A minibinder against the strand edges of LptA

The binder covered a stretch of beta sheet toward the C-terminal end of LptA, a lipopolysaccharide export system protein from Oceanospirillaceae. This surface offered exposed strand edges for backbone pairing, a patch of nonpolar side chains, and polar loops around the rim. The binder was a 64-residue protein of two helices and two strands. All structures were computed, and every effect on binding was a judgment drawn from a prediction of the interface, not a measurement.

Target sequence: MNKINWLLLILMFSPLVSALPEDWQQQLEIESDTAELDRKSGIVVYRGNVQLQQGTLSIKADSILLMFNGDTLEQVVAEGNPAQYSQQVVADKPATEAQAKRIEYLAAKRELRFRGSAQLQQENNEFSGELIRYDVVSETVYASGTDTGSRNTSDEKQRIKVIIKPNRTQTDEAQDTQG

Starting design: NSHSEEEVRRALRAIEDFAESAEDGDILEVEAGGVSVRFTADKSNPDYRSNVQLIKQVIRKAAQ

Folding the sequences together gives this model.
């Protein structure tokens, strides 16, 4: 009876602390120069040096439109030159970062769409195109050279280019091949 | 178009060959259909192979 192990009590609390909260559960914070609310449509438009933050999610733009259904955020549309996105999708990994003229967040799908000179950096991958779709849950990327995802009739990008840039070989190859 | 299909197969093979033989810090750049991908090899990353597969899928769809 005399020996109660405090370590057993500590272990009962540890599993509950291991889960990290998701960004959508965090307080949504928006800073802008002006805001216009249309309660009938559930649309709020923020203009001028707009910054949106929710947990690790950050969007900076010239304007941001939020569409609500009741108290539920359904869609975000950000526009800028460029609009910028950052979010730490996985704990312990660098934030995924992107920019485009237009950023659309579809909350029900947890999908981001980057339109207009879009660029997305995900760990060691950098993607560029006119449209990039990013599924936040699966971390999958789709990219297209056209805004609609259809091939442009002008067809300027018919050939595939592959370039390999060795980290040390350009310098070492010159020394080694002569040596 | 058999020419276009051969170009895609060659590009996907080049990506896979890069993934196999690259040293950390080596960079692969692929451009297809107005899409550009830049990949920096880091074999210590546990997602290395899944990132390579993602790049192949992005390029395959961009070349369609």
């Amino acid at each position: 009876m005399n020996k109660i192990n405090w370590l057993l009590l500590i272990l009962m609390f540890s599993p509950l602390v291991s889960a990290l909260p998701e960004d959508w559960q965090q307080q949504l914070e928006i800073e802008s120069d002006t805001a216009e609310l249309d309660r009938k449509s559930g649309i709020v438009v923020y203009r001028g040096n707009v910054q949106l933050q929710q947990g690790t999610l950050s969007i900076k733009a010239d304007s941001i439109l939020l569409m609500f259904n009741g108290d539920t955020l359904e869609q975000v549309v950000a526009e800028g030159n460029p609009a910028q996105y950052s979010q730490q999708v996985v704990a312990d990994k660098p934030a995924t970062e992107a920019q485009a003229k237009r950023i659309e967040y579809l909350a029900a799908k947890r999908e981001l769409r980057f339109r207009g000179s879009a660029q997305l950096q995900q760990e060691n991958n950098e993607f560029s195109g006119e449209l990039i779709r990013y599924d936040v849950v699966s971390e999958t990327v789709y990219a297209s050279g056209t805004d609609t995802g259809s091939r442009n009739t002008s067809d300027e990008k018919q050939r595939i280019k592959v370039i390999i840039k060795p980290n040390r070989t350009q310098t070492d190859e010159a020394q080694d091949t002569q040596g | 178009n058999s020419h276009s299909e051969e170009e895609v197969r060659r590009a996907l093979r080049a990506i896979e060959d890069f993934a196999e033989s690259a040293e950390d810090g080596d960079i692969l750049e692929v451009e297809a259909g107005g899409v550009s991908v830049r990949f920096t090899a880091d074999k210590s990353n546990p997602d290395y192979r899944s990132n390579v597969q993602l790049i192949k899928q992005v390029i395959r769809k961009a070349a369609q």

In the starting model, the binder's first strand paired with target K161 through K165, and its second with target N124 through S128. The first helix covered target I160 and I164, while the second lay over target F127, V141 and Y142. Each mutant was made from and compared with the reference, meaning the best design up to that point.

L54Q, in the binder's second helix, scored above the starting design and became the reference. The leucine had rested against target F127 and V141. Glutamine kept those contacts and added a hydrogen bond to the backbone of target E139, while binder N51 and Q64 gained hydrogen bonds to target N125 and R151. Glutamine probably suited this spot because its methylene groups could cover the nonpolar patch while its amide reached a polar partner.

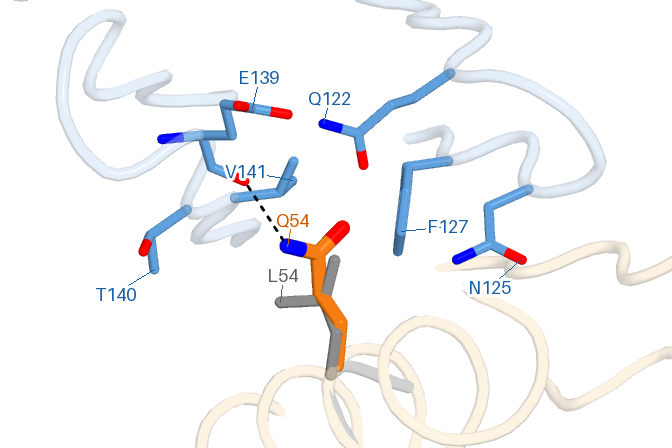
L54Q beside target F127, E139 and V141, with the old side chain in gray, the new one in orange and the target residues in blue. Dashes in these pictures mark polar contacts in a single prediction; the description keeps to bonds found in a majority of the models.

With S2P, near the binder's N-terminus, predicted binding was essentially unchanged, and the mutation was not kept. Neither serine nor proline made lasting contact with the target, so a stiffer backbone in this loop presumably had little to act on.

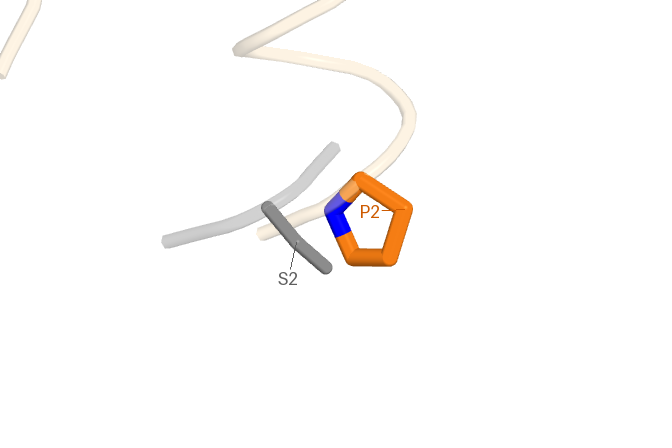
S2P, with no target residue near enough to be drawn.

T40R, on the second strand, underperformed in silico and was dropped. The backbone hydrogen bond to target N124 survived, and the arginine also leaned against that residue. Elsewhere, however, binder D42 came close to the similarly charged target E123, and binder N51 lost its hydrogen bond to target N125. These nearby costs may have outweighed the added contact.

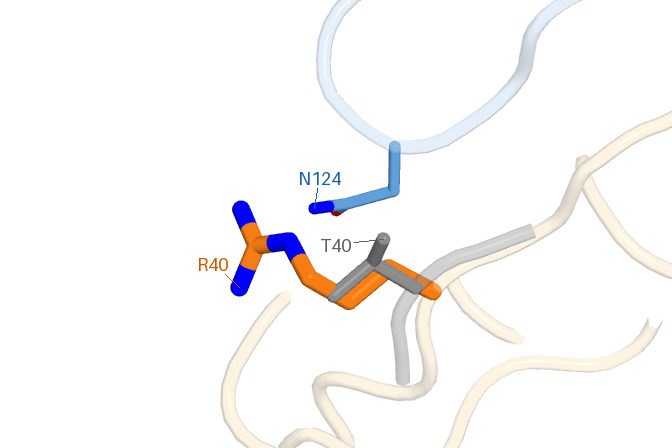
T40R and target N124.

The calculation strongly disfavored V35L, also on the second strand, and valine was retained. Valine had fitted against target A143 and S144, whereas the longer leucine touched A143, F127 and I132. Binder G33 lost its backbone pairing with target G145, binder V58 lost contact with F127, and the bond from binder Q64 to target R151 disappeared. The likely problem was size, with one extra carbon enough to displace neighboring parts of the interface.

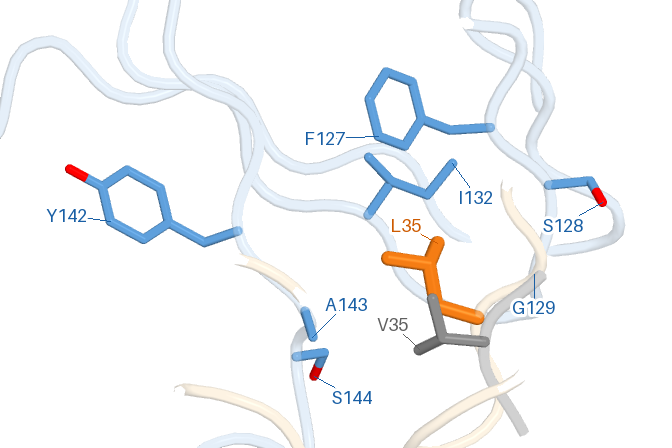
V35L among target F127, I132, A143 and S144.

E31Y on the first strand and F39Q on the second were made together, and predicted binding improved. Both were carried into the new reference. Tyrosine preserved the glutamate's backbone pairing and contact with target K161, and its broad ring extended to target I163. At binder position 39, a phenylalanine lying against target N124 gave way to a glutamine that hydrogen bonded to target N125, a plausible match for this asparagine-rich surface. The comparison could not assign the gain to either mutation.

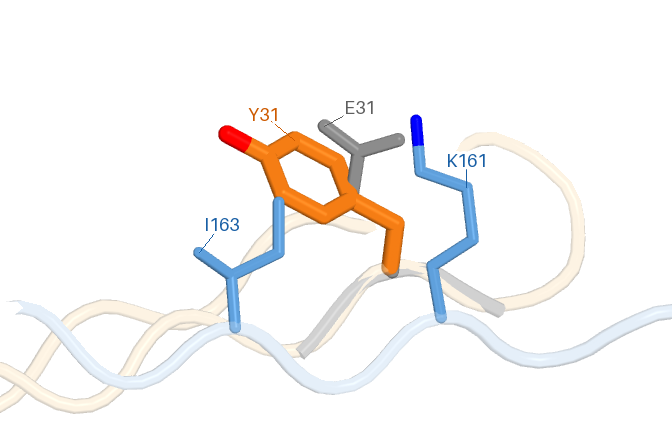
E31Y with target K161 and I163.

A mutant combining the loop mutations E23K and D47E scored far below the reference and was discarded. Binder E23 had hydrogen bonded to target T169, and the lysine touched target Q170 instead. Binder D47 had formed a salt bridge with target K93, while glutamate lay against K93 and E123 without that bridge. Along the first helix, binder E7 and A11 lost contact with target R159 and I160, respectively. From this pair alone, either mutation could have been responsible.

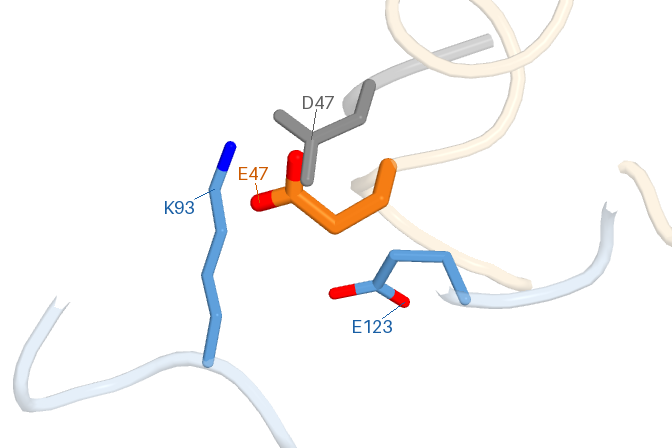
D47E with target K93 and E123.

S2P was tried again on the updated reference and scored about level with it, so serine stayed. As before, neither residue engaged the target in any consistent way.

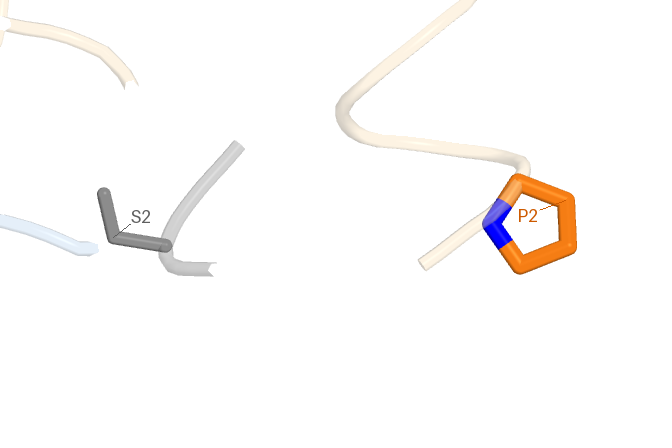
S2P with the old binder superimposed on the new pose and no target residue close enough to show.

H3Y, in the N-terminal loop, was neither favored nor disfavored by the calculation and was not adopted. Histidine had hydrogen bonded to the backbone of target Q158 and touched target R159 and I160. Tyrosine lay along the same residues without the hydrogen bond, which suggested that either ring served about equally well.

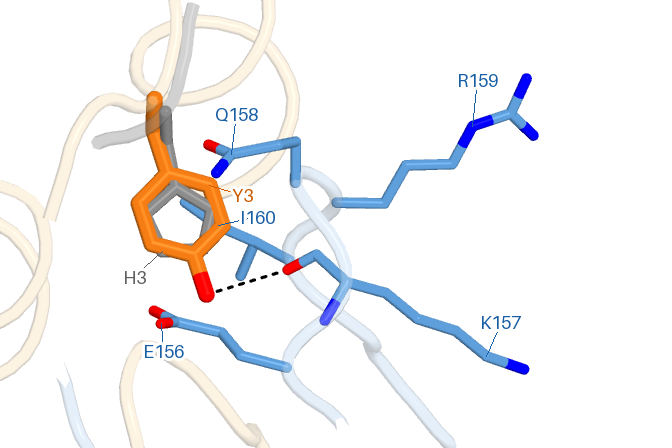
H3Y alongside the target segment from E156 to I160.

Predicted binding was sharply reduced by I27T, on the first strand, and isoleucine remained. Both residues made the same backbone hydrogen bond with target K165, so the direct contact did not explain the result. Elsewhere, binder E29 no longer rested on K165, and binder E7 and A11 came away from target R159 and I160. One possibility was that the larger, nonpolar isoleucine supported the binder's own fold and held these parts in position.

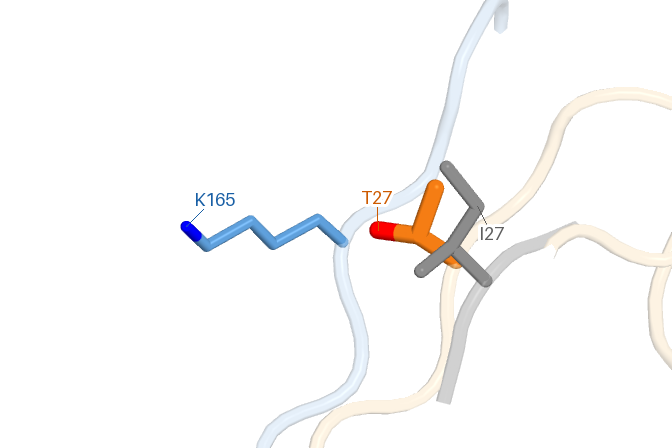
I27T and target K165.

Pairing H3D with the reversion Y31E left predicted binding about the same, and the reference stood. Aspartate gave up the histidine's contacts with target Q158 through I160. Glutamate kept the backbone pairing with target K161 but lacked the tyrosine's contacts with the K161 and I163 side chains. Both rings therefore appeared dispensable. This hinted that F39Q had mattered more in the earlier gain, although it was never tested alone.

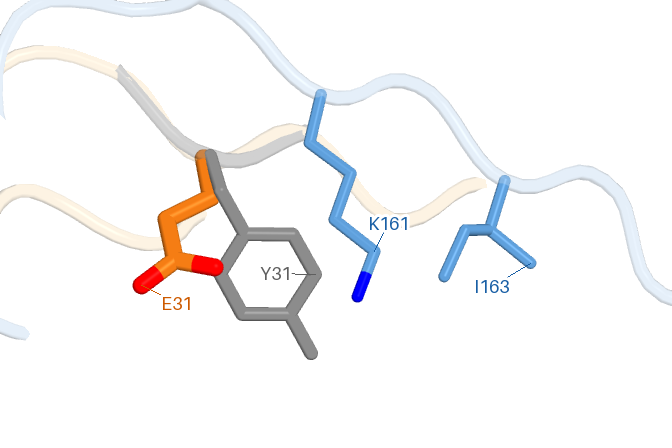
Y31E with target K161 and I163.

On its own, E23K underperformed badly in silico and was rejected. The hydrogen bond to target T169 vanished, and the lysine found no stable partner. Binder A11, V35 and Q54 also lost their respective contacts with target I160, S144 and F127. This charge reversal was thus sufficient for a large predicted loss without D47E, whose own effect remained unknown.

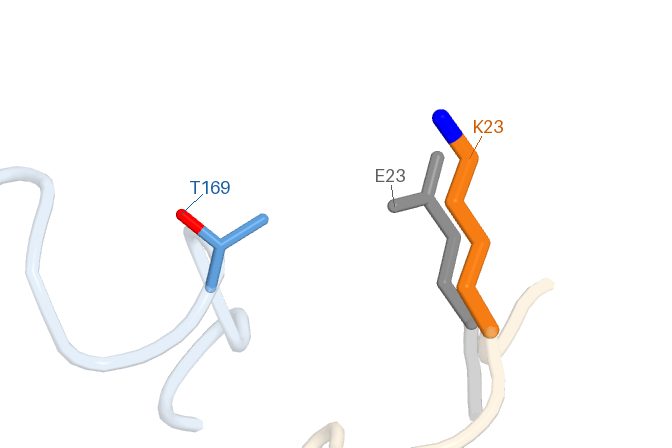
E23K and target T169.

H3Y combined with the reversion Q54L scored far below the reference, and neither was kept. Glutamine had covered target F127 and V141 and bonded to the backbone of target E139, but in this background leucine only grazed the surrounding residues. Binder T40 lost its backbone pairing with target N124, though a hydrogen bond still linked them, and binder D47 lost its salt bridge. The tyrosine maintained the histidine's contacts. Since H3Y alone had been neutral, Q54L was the probable cause, in keeping with the earlier benefit of glutamine.

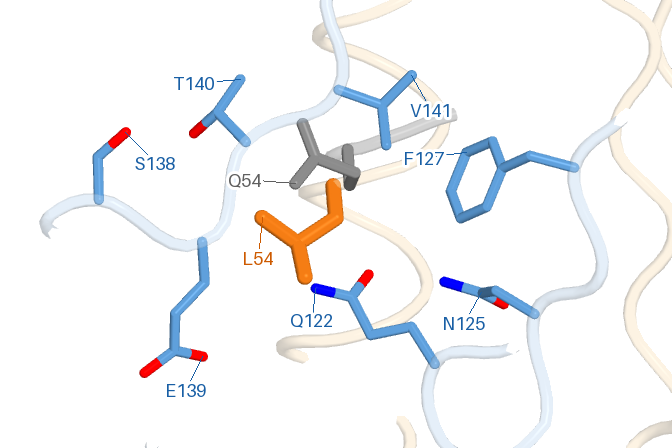
Q54L among target Q122, N125, F127, E139 and V141.

G34M, in the loop between the binder's strands, was heavily disfavored by the calculation and set aside. Glycine had made only glancing contact with target S128, G129 and G145. The mutant could not be placed reliably on the target, so its contacts could not be interpreted. The turn may have needed backbone angles that glycine adopts easily, or it may have had no room for a side chain.

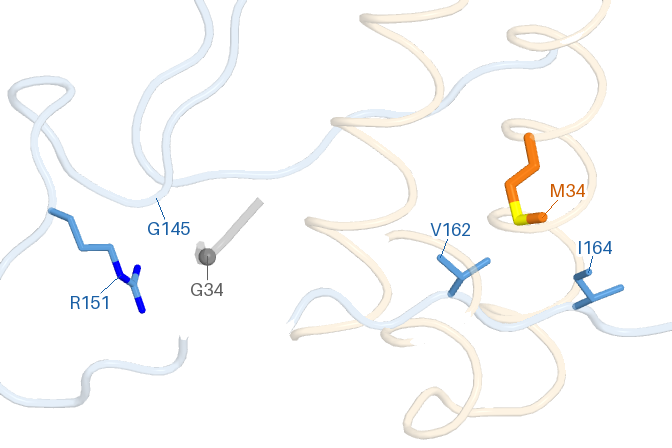
G34M superimposed on the earlier design's pose, with target G145, R151, V162 and I164.

E23D performed on a par with the reference in silico, and glutamate stayed. The shorter aspartate lost the hydrogen bond to target T169 and had no persistent target contact, while binder T40 gained a hydrogen bond to target N124 and binder I55 reached target F127. Because aspartate and lysine both gave up T169, that bond alone was unlikely to explain the E23K penalty. Charge was the more plausible distinction, although no direct contact showed why.

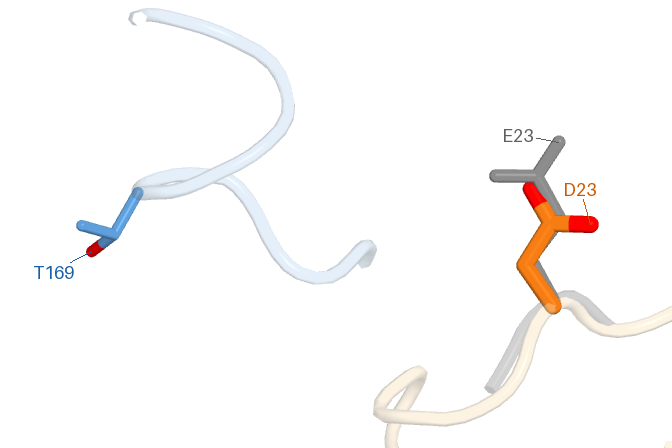
E23D and target T169.

For the loop mutation D47Y, predicted binding was about unchanged, and the reference was kept. Aspartate had bridged to target K93 while sitting near the negative charge of target E123. Tyrosine lay against both, and also touched and hydrogen bonded to target D92. Binder N45 meanwhile lost its bond to target N124. New contact and relief from repulsion may have balanced the lost interactions.

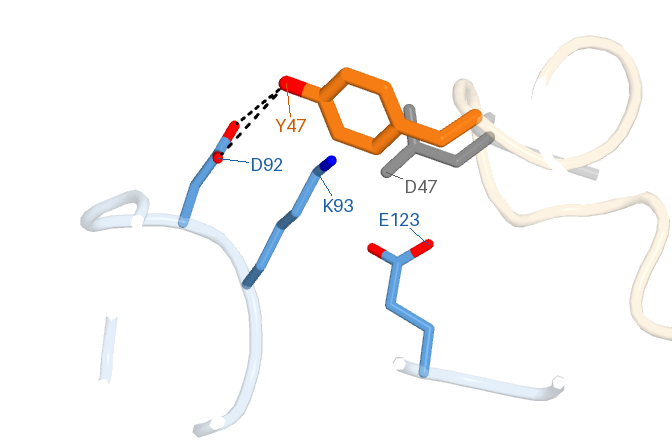
D47Y with target D92, K93 and E123.

N45T, in the same binder loop, greatly reduced predicted binding and was not carried forward. Asparagine had hydrogen bonded to target E123 and N124, whereas threonine scarcely reached E123. More distant contacts of binder E7, A11 and V35 with target R159, I160 and S144 were lost too. The short, branched threonine probably could not replace the amide in securing this end of the interface.

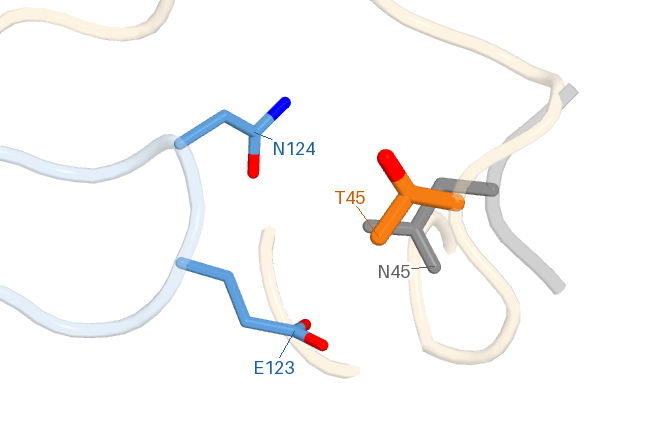
N45T with target E123 and N124.

The best design overall carried L54Q, E31Y and F39Q. It scored far above the starting design, and its interface was predicted with confidence.

Final design: NSHSEEEVRRALRAIEDFAESAEDGDILEVYAGGVSVRQTADKSNPDYRSNVQQIKQVIRKAAQ

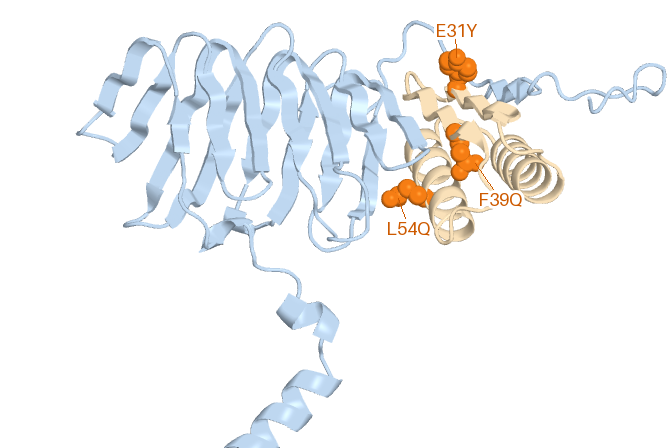
The whole final complex, with the target in pale blue, the binder in pale orange and the side chains that differ from the start as orange spheres.

Taken together, the predictions favored a binder that paired with both target strand edges, through the backbones of binder positions 27, 29 and 31 on one side and 36, 38 and 40 on the other. Nonpolar side chains covered the target's hydrophobic residues: binder V8, A11 and A32 on I160, V30 on V162, F18 on I164, and V37 and V58 on F127. None of these side chains was varied. At the rim, the calculation favored amides that reached hydrogen bond partners, namely glutamine at binder position 54, asparagine at 45 and, less certainly, glutamine at 39.

The predictions also favored keeping glycine at binder position 34, a compact valine at 35, isoleucine at 27 and an acidic residue at 23, while positions 2, 3 and 31 appeared permissive and 47 accepted tyrosine. The changes to avoid were added bulk at 34 or 35, a positive side chain at 23 or 40, threonine at 27 or 45, and a return to leucine at 54.